Exploring a minibinder for an Alkalibacillus response regulator domain

The target is a response regulatory domain-containing protein from Alkalibacillus: MGKLKAVVIDDESGVSLLMKELLTQDGFEVFTFANAIEAFKVVENEHIDIFFVDYLLPGMRGDHFIQEIREQGHKSPVILMTGLSKMQVKESSESTYQDVLEKPFSIKDVMDLIEQHVRKPQHHNV

The starting design is a helical minibinder of 63 residues: SNLSDEELLRKAARVLARVERELRADGRYSPEEVERIIRRLIEYVAGGGDAARRLRAEVRRLQ

Predicted starting complex, target first:
């Protein structure tokens, strides 16, 4: 319908801006936040096609953010951004995320996640 | 989605050049802080060594 929409939640300004510029260049309308509270205001009023959420946010872990938006009925893919391995996140997370973007990450890593989860998804309802 | 290594380098450089301009325009960061942030992001995206040096050179060419 219109532009695809992405949310990025990360309190590191450089990473947040890098993601914003990269996704904007790939055609997304991008909303960036340093904290979960600000993000909830947007999520309530916008359809979001993909979320990139820092696993360790000040005041709230990213997996708690996922739980909240799922309870609100959001089904779009959520990618956790973290310095932990995928196995470590799986062992400690209680929420339903779709994938992990391990820090540090390349441009290719982000582009591959977009292709997999937004442009050519597997049609999972997890 | 099958960008060559050179195309990925150029894309990363364009992205990082815009990030640098935005950080400088922000006004909250000294020039030294911006340089540190950009250097860290280059290493973040490209890793170390020759890849980082090539990416940094390309970012500066775009300024």
């Amino acid at each position: 319908m219109g532009k695809l929409k992405a949310v990025v939640i990360d309190d590191e300004s450089g990473v947040s801006l890098l993601m914003k510029e990269l996704l904007t260049q790939d055609g997304f309308e991008v909303f960036t936040f340093a904290n979960a509270i600000e993000a909830f205001k947007v999520v309530e009023n916008e359809h979001i096609d993909i979320f990139f959420v820092d696993y360790l946010l000040p005041g709230m872990r990213g997996d708690h953010f996922i739980q909240e938006i799922r309870e609100q009925g959001h089904k779009s893919p959520v990618i956790l951004m973290t310095g932990l391995s995928k196995m470590q996140v799986k062992e400690s997370s209680e929420s339903t995320y779709q994938d992990v973007l391990e820090k540090p990450f390349s441009i290719k890593d982000v582009m591959d996640l977009i292709e997999q989860h937004v442009r050519k998804p597997q049609h999972h309802n997890v | 989605s099958n960008l060559s290594d050179e195309e990925l380098l150029r894309k990363a450089a364009r992205v990082l050049a815009r990030v640098e301009r935005e950080l400088r325009a922000d006004g909250r960061y000294s020039p030294e802080e911006v340089e540190r942030i950009i250097r860290r992001l280059i290493e973040y995206v490209a890793g170390g060594g020759d890849a980082a040096r090539r990416l940094r050179a390309e970012v500066r060419r775009l300024q």

The site on the target includes a helix bearing Gly14, Val15, Leu17, Leu18, Glu21, Leu22 and Gln25, a loop running from Lys103 to Ser106, and another helix bearing Ile107, Lys108 and Met111. The binder meets it with its first and second helices. Every structure and binding outcome here comes from prediction, and none from measurement.

What happens on changing the binder's tyrosine 44 to phenylalanine and arginine 60 to lysine? Tyr44, in the second helix, rests against target Val15, Lys103, Pro104 and Phe105, while Arg60, in the third, has no lasting target contact. The candidate is far superior by the score, and both mutations are kept. Phe44 retains those neighbors and adds target Leu18, while Lys60 stays off the interface. Losing the hydroxyl may suit this largely nonpolar patch, though neither mutation is tested alone.

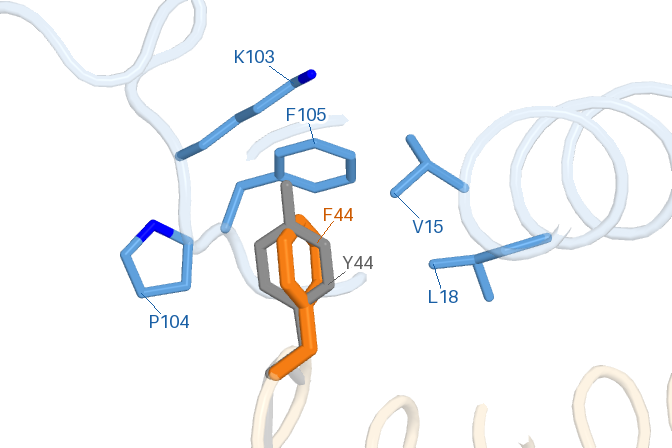
Tyrosine 44 (gray) to phenylalanine (orange), with target Val15, Leu18, Lys103, Pro104 and Phe105 in blue. Dashes in these pictures mark polar contacts in a single prediction; the text counts only contacts that most of the models share.

Binder Leu41 lies over target Gly14, so how does leucine 41 to methionine fare? It is computed to be strongly unfavorable. The binder can no longer be placed reliably, leaving no contacts to explain why.

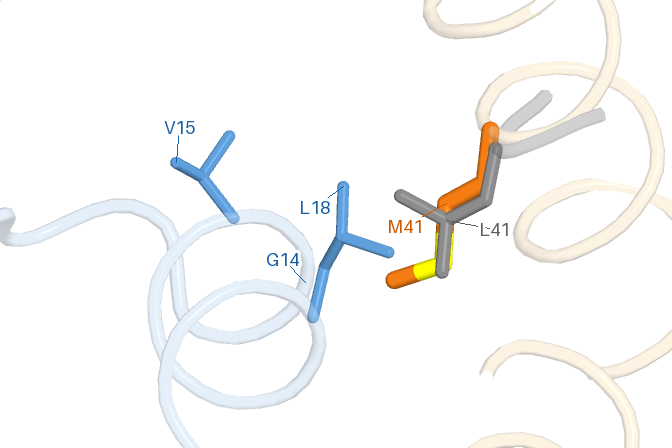
Leucine 41 to methionine, near target Gly14, Val15 and Leu18.

In the binder's first helix, Lys11 leans on target Ile107 and Met111. What about lysine 11 to leucine? This candidate is superior by the score and becomes the best design so far. Leu11 keeps both neighbors and reaches target Leu22, although binder Val45 loses target Ile107. An uncharged side chain probably suits these greasy surroundings better.

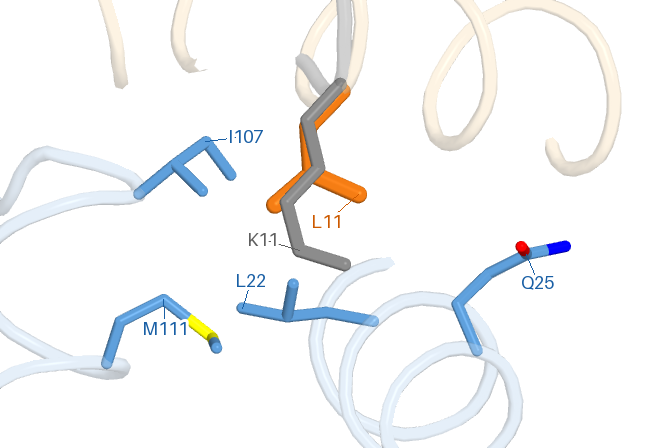
Lysine 11 to leucine, among target Leu22, Gln25, Ile107 and Met111.

Does arginine 24 to glutamine matter, at a binder position with no regular target partner? The score is essentially unchanged, and arginine stays. Gln24 also finds no partner, and new contacts from binder Leu11 and Arg18 to target Gln25 bring no evident gain.

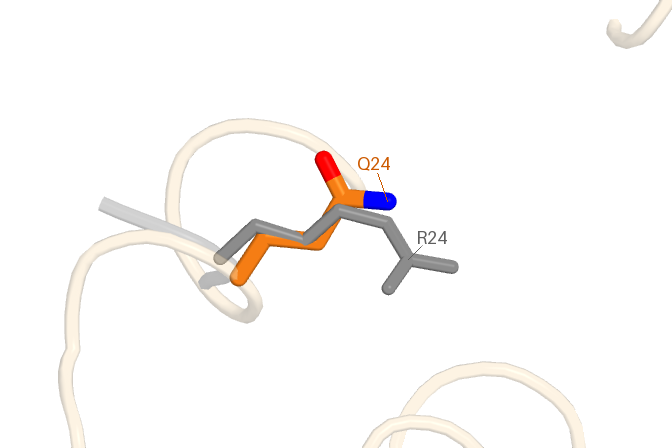
Arginine 24 to glutamine, with no target residue near enough to draw.

What if leucine 11 to proline is paired with valine 45 to leucine? Binder Leu11 touches target Leu22, Ile107 and Met111, and binder Val45 touches target Leu18. The pair is far inferior by the score, with no dependable placement on the target. Proline may disrupt the first helix, or the larger leucine may crowd the interface, but the effects cannot be separated.

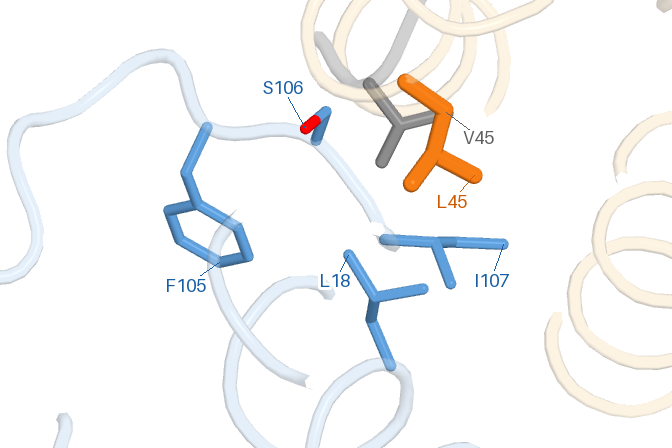
Valine 45 to leucine, beside target Leu18, Phe105, Ser106 and Ile107.

The binder's own Val15 sits against target Glu21 and Leu22. How does valine 15 to glutamine compare? The mutation is computed to be highly unfavorable, and the complex becomes uncertain. A longer, polar side chain may be hard to accommodate between the helices.

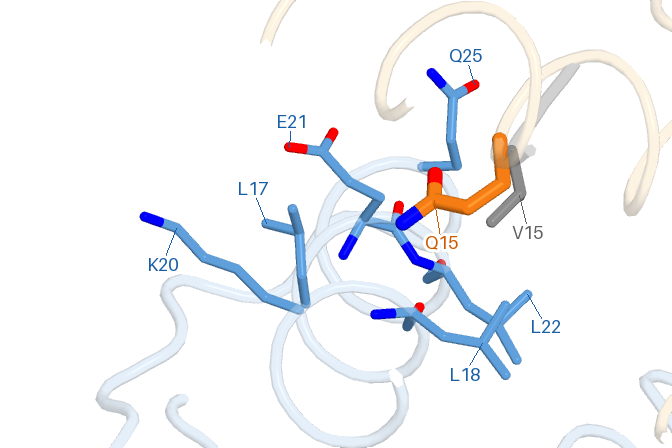
Valine 15 to glutamine, overlaid on the earlier design's pose, with target Leu17, Leu18, Lys20, Glu21, Leu22 and Gln25.

What follows from phenylalanine 44 to isoleucine, where the binder's ring currently meets target Val15, Lys103, Pro104 and Phe105? By the score, the result is far inferior. Ile44 touches only target Phe105, with which it also forms a backbone hydrogen bond. Binder Arg40 gains a salt bridge to target Glu12, while binder Leu11 loses target Leu22. The new polar bonds apparently cannot replace the ring's broad packing.

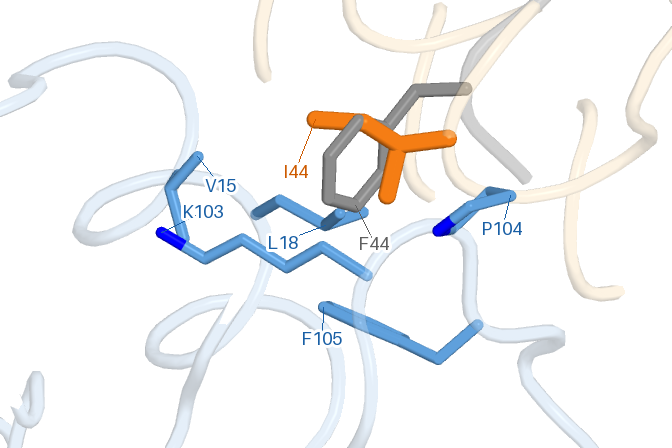
Phenylalanine 44 to isoleucine, with target Val15, Leu18, Lys103, Pro104 and Phe105.

Binder Val19 nestles against target Leu17 and Glu21. What does valine 19 to methionine do? It is computed to be very unfavorable. No trustworthy arrangement emerges, so crowding by the longer side chain is only a guess.

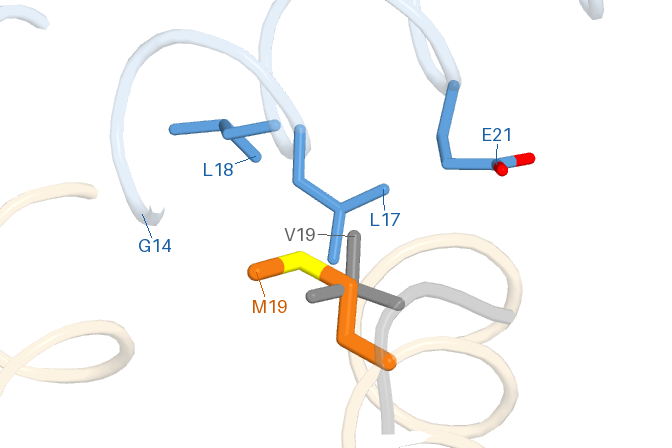
Valine 19 to methionine, near target Gly14, Leu17, Leu18 and Glu21.

How about reversing a charge with arginine 14 to glutamate, where the binder just grazes target Gln25? The candidate scores about level and is not adopted. Binder Glu14 and Arg18 now hydrogen bond to target Gln25, and binder Leu11 touches it too. Such bonds may add little because they replace bonds to water.

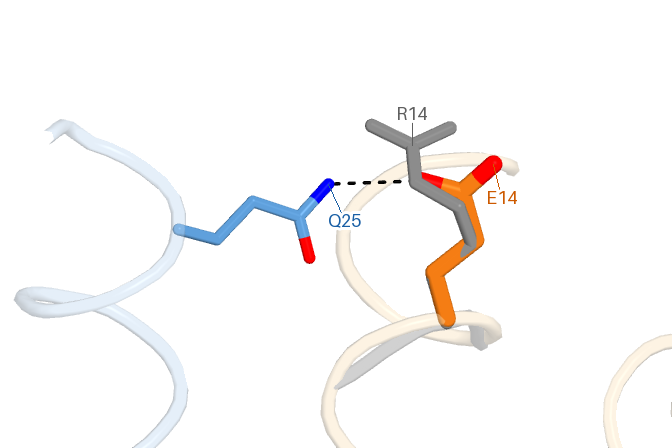
Arginine 14 to glutamate, beside target Gln25.

Binder Arg18 lies along target Glu21. What comes of arginine 18 to isoleucine? It is inferior by the score. Ile18 still touches that glutamate, so the cost may come from removing a positive charge near it.

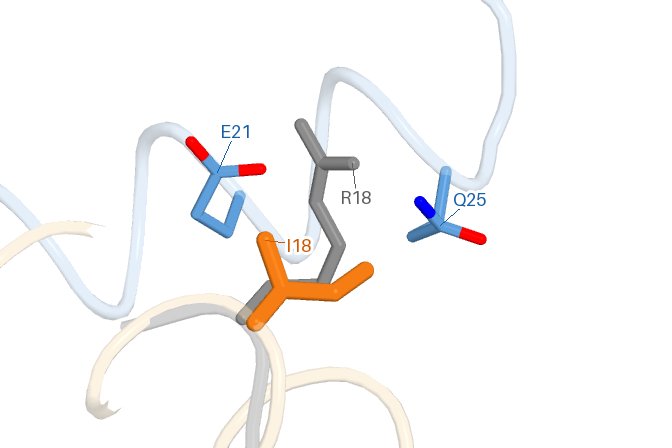
Arginine 18 to isoleucine, with target Glu21 and Gln25.

Returning to the binder's ring against target Val15 and the loop from Lys103 to Phe105, how does phenylalanine 44 to leucine fare? The change is computed to be strongly unfavorable. Leu44 keeps target Lys103 and Phe105, hydrogen bonding to the latter's backbone, but loses Val15 and Pro104. Elsewhere the binder gains polar bonds to target Glu12 and Ser13, while its Leu11 and Val45 lose target Met111 and Leu18, respectively. A flat aromatic surface seems to matter beyond hydrophobicity alone.

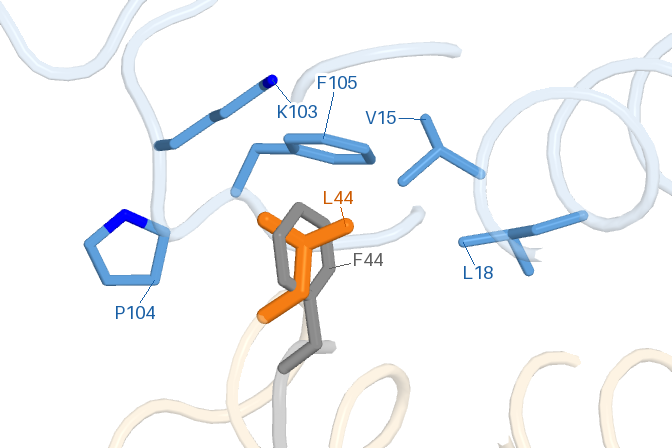
Phenylalanine 44 to leucine, among target Val15, Leu18, Lys103, Pro104 and Phe105.

What about leucine 11 to tyrosine, where the binder meets target Leu22, Ile107 and Met111? This candidate is far inferior by the score. Tyr11 keeps those contacts, adds target Gln25 and hydrogen bonds to the backbone of target Leu22. Other binder residues gain contacts with target Glu12, Ile107 and Met111. These gains do not explain the decline, though the bulky polar ring may fit awkwardly.

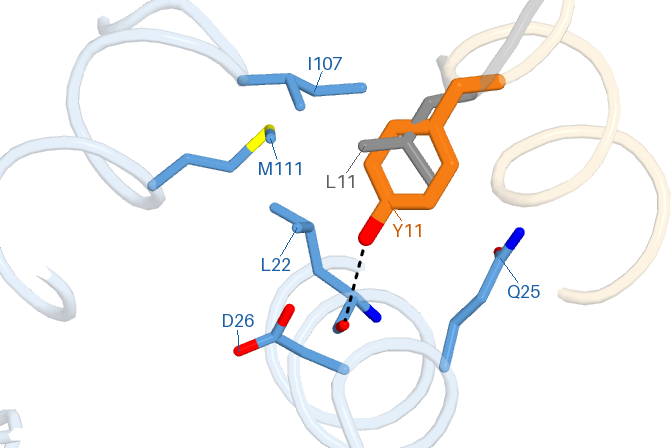
Leucine 11 to tyrosine, with target Leu22, Gln25, Asp26, Ile107 and Met111.

Binder Leu16 brushes target Leu18, and binder Leu23 rests on target Leu17. How do leucine 16 to methionine and leucine 23 to phenylalanine perform together? They are computed to be unfavorable. Met16 remains marginal, while Phe23 adds target Gly14, so the contacts reveal neither the cause nor the responsible mutation.

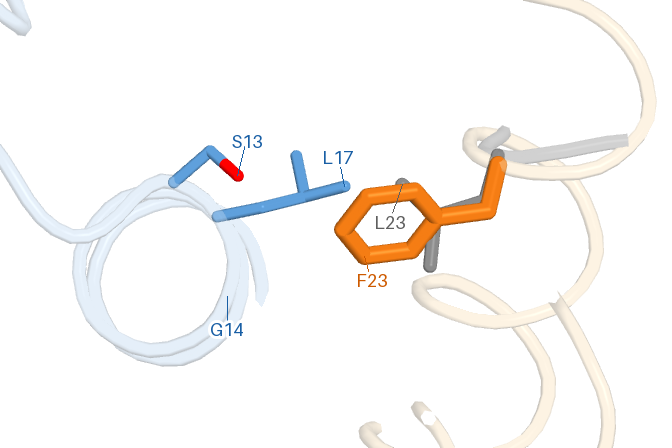
Leucine 23 to phenylalanine, near target Ser13, Gly14 and Leu17.

What happens with valine 15 to alanine, shrinking the binder side chain against target Glu21 and Leu22? The outcome is roughly neutral, and valine stays. Ala15 retains both neighbors, suggesting that a small residue suffices. Elsewhere, the binder gains hydrogen bonds to target Gln25, and its Leu16 replaces its Val45 against target Leu18.

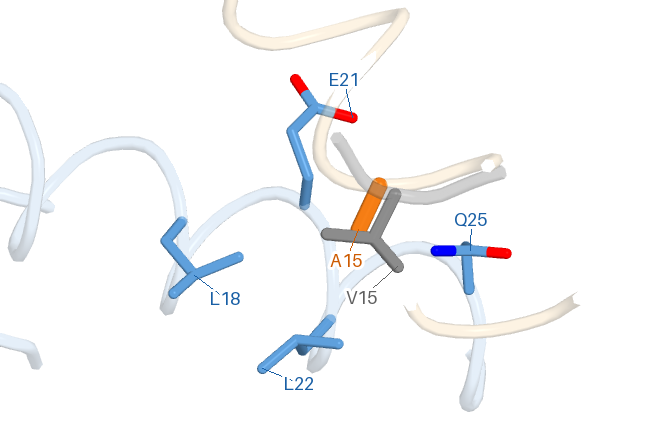
Valine 15 to alanine, beside target Leu18, Glu21, Leu22 and Gln25.

Binder Ala12 touches target Ile107, near where binder Val15 meets target Glu21 and Leu22. What of alanine 12 to glycine with valine 15 to proline? By the score, the combination is far inferior. Gly12 scarcely reaches target Ile107, while Pro15 adds target Gln25. Despite other gains at target Leu18 and Gln25, binder Leu8 loses target Lys108, and binder Leu11 loses target Leu22 and Met111. Glycine and proline both tend to destabilize helices, so either could contribute.

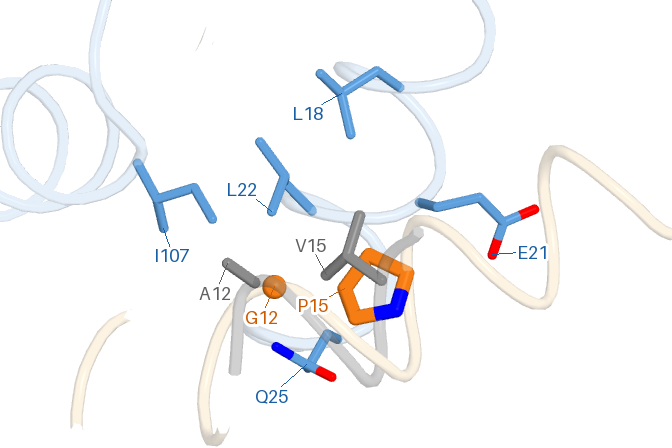
Valine 15 to proline and alanine 12 to glycine, with target Leu18, Glu21, Leu22, Gln25 and Ile107.

Binder Leu16 only skims target Leu18. What is the effect of leucine 16 to valine? It is computed to be highly unfavorable. Val16 has no persistent target contact, and binder Leu11 loses target Met111, though binder Tyr29 gains a hydrogen bond to target Ser13. Leucine may support the binder's own fold better than the shorter valine, a poorer helix former.

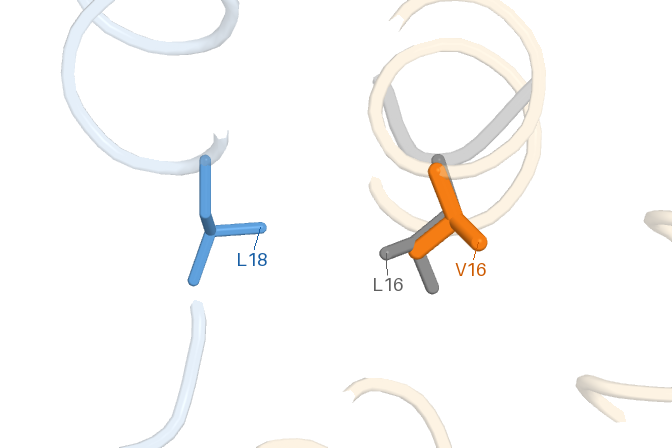
Leucine 16 to valine, near target Leu18.

The best design overall carries lysine 11 to leucine, tyrosine 44 to phenylalanine and arginine 60 to lysine. It is far superior to the start by the score, and its interface is confidently predicted.

Its sequence is: SNLSDEELLRLAARVLARVERELRADGRYSPEEVERIIRRLIEFVAGGGDAARRLRAEVKRLQ

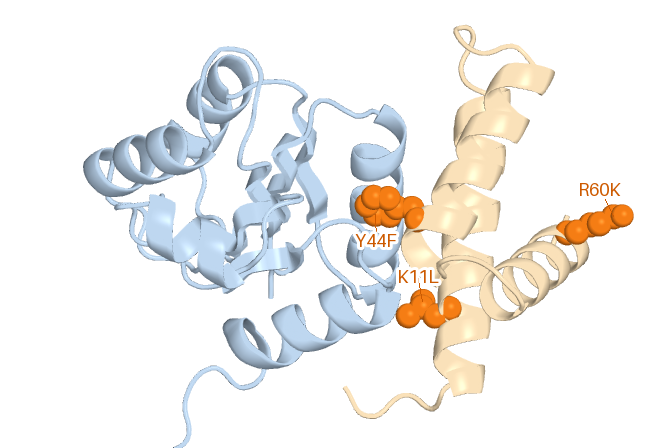
The final complex, with the target pale blue, the binder pale orange and the mutated side chains as orange spheres.

Against this target, the predictions favor a closely fitted, mostly nonpolar face on intact helices. They prefer phenylalanine at binder position 44, across target Val15 and the Lys103 to Phe105 loop, and leucine at position 11, among target Leu22, Ile107 and Met111. The binder also does best with small valine or alanine at 15, valine at 19, leucine at 16 and 41, and arginine at 18 beside target Glu21. Its Leu8, Ala12, Glu22, Leu23 and Val45 complete the interface, though none is varied alone.

The predictions argue against leucine or isoleucine at 44, tyrosine at 11, glutamine at 15, valine at 16, isoleucine at 18, methionine at 19 or 41, and probably proline within the first helix. Extra hydrogen bonds and salt bridges around the edge show no sign of making up for lost central packing.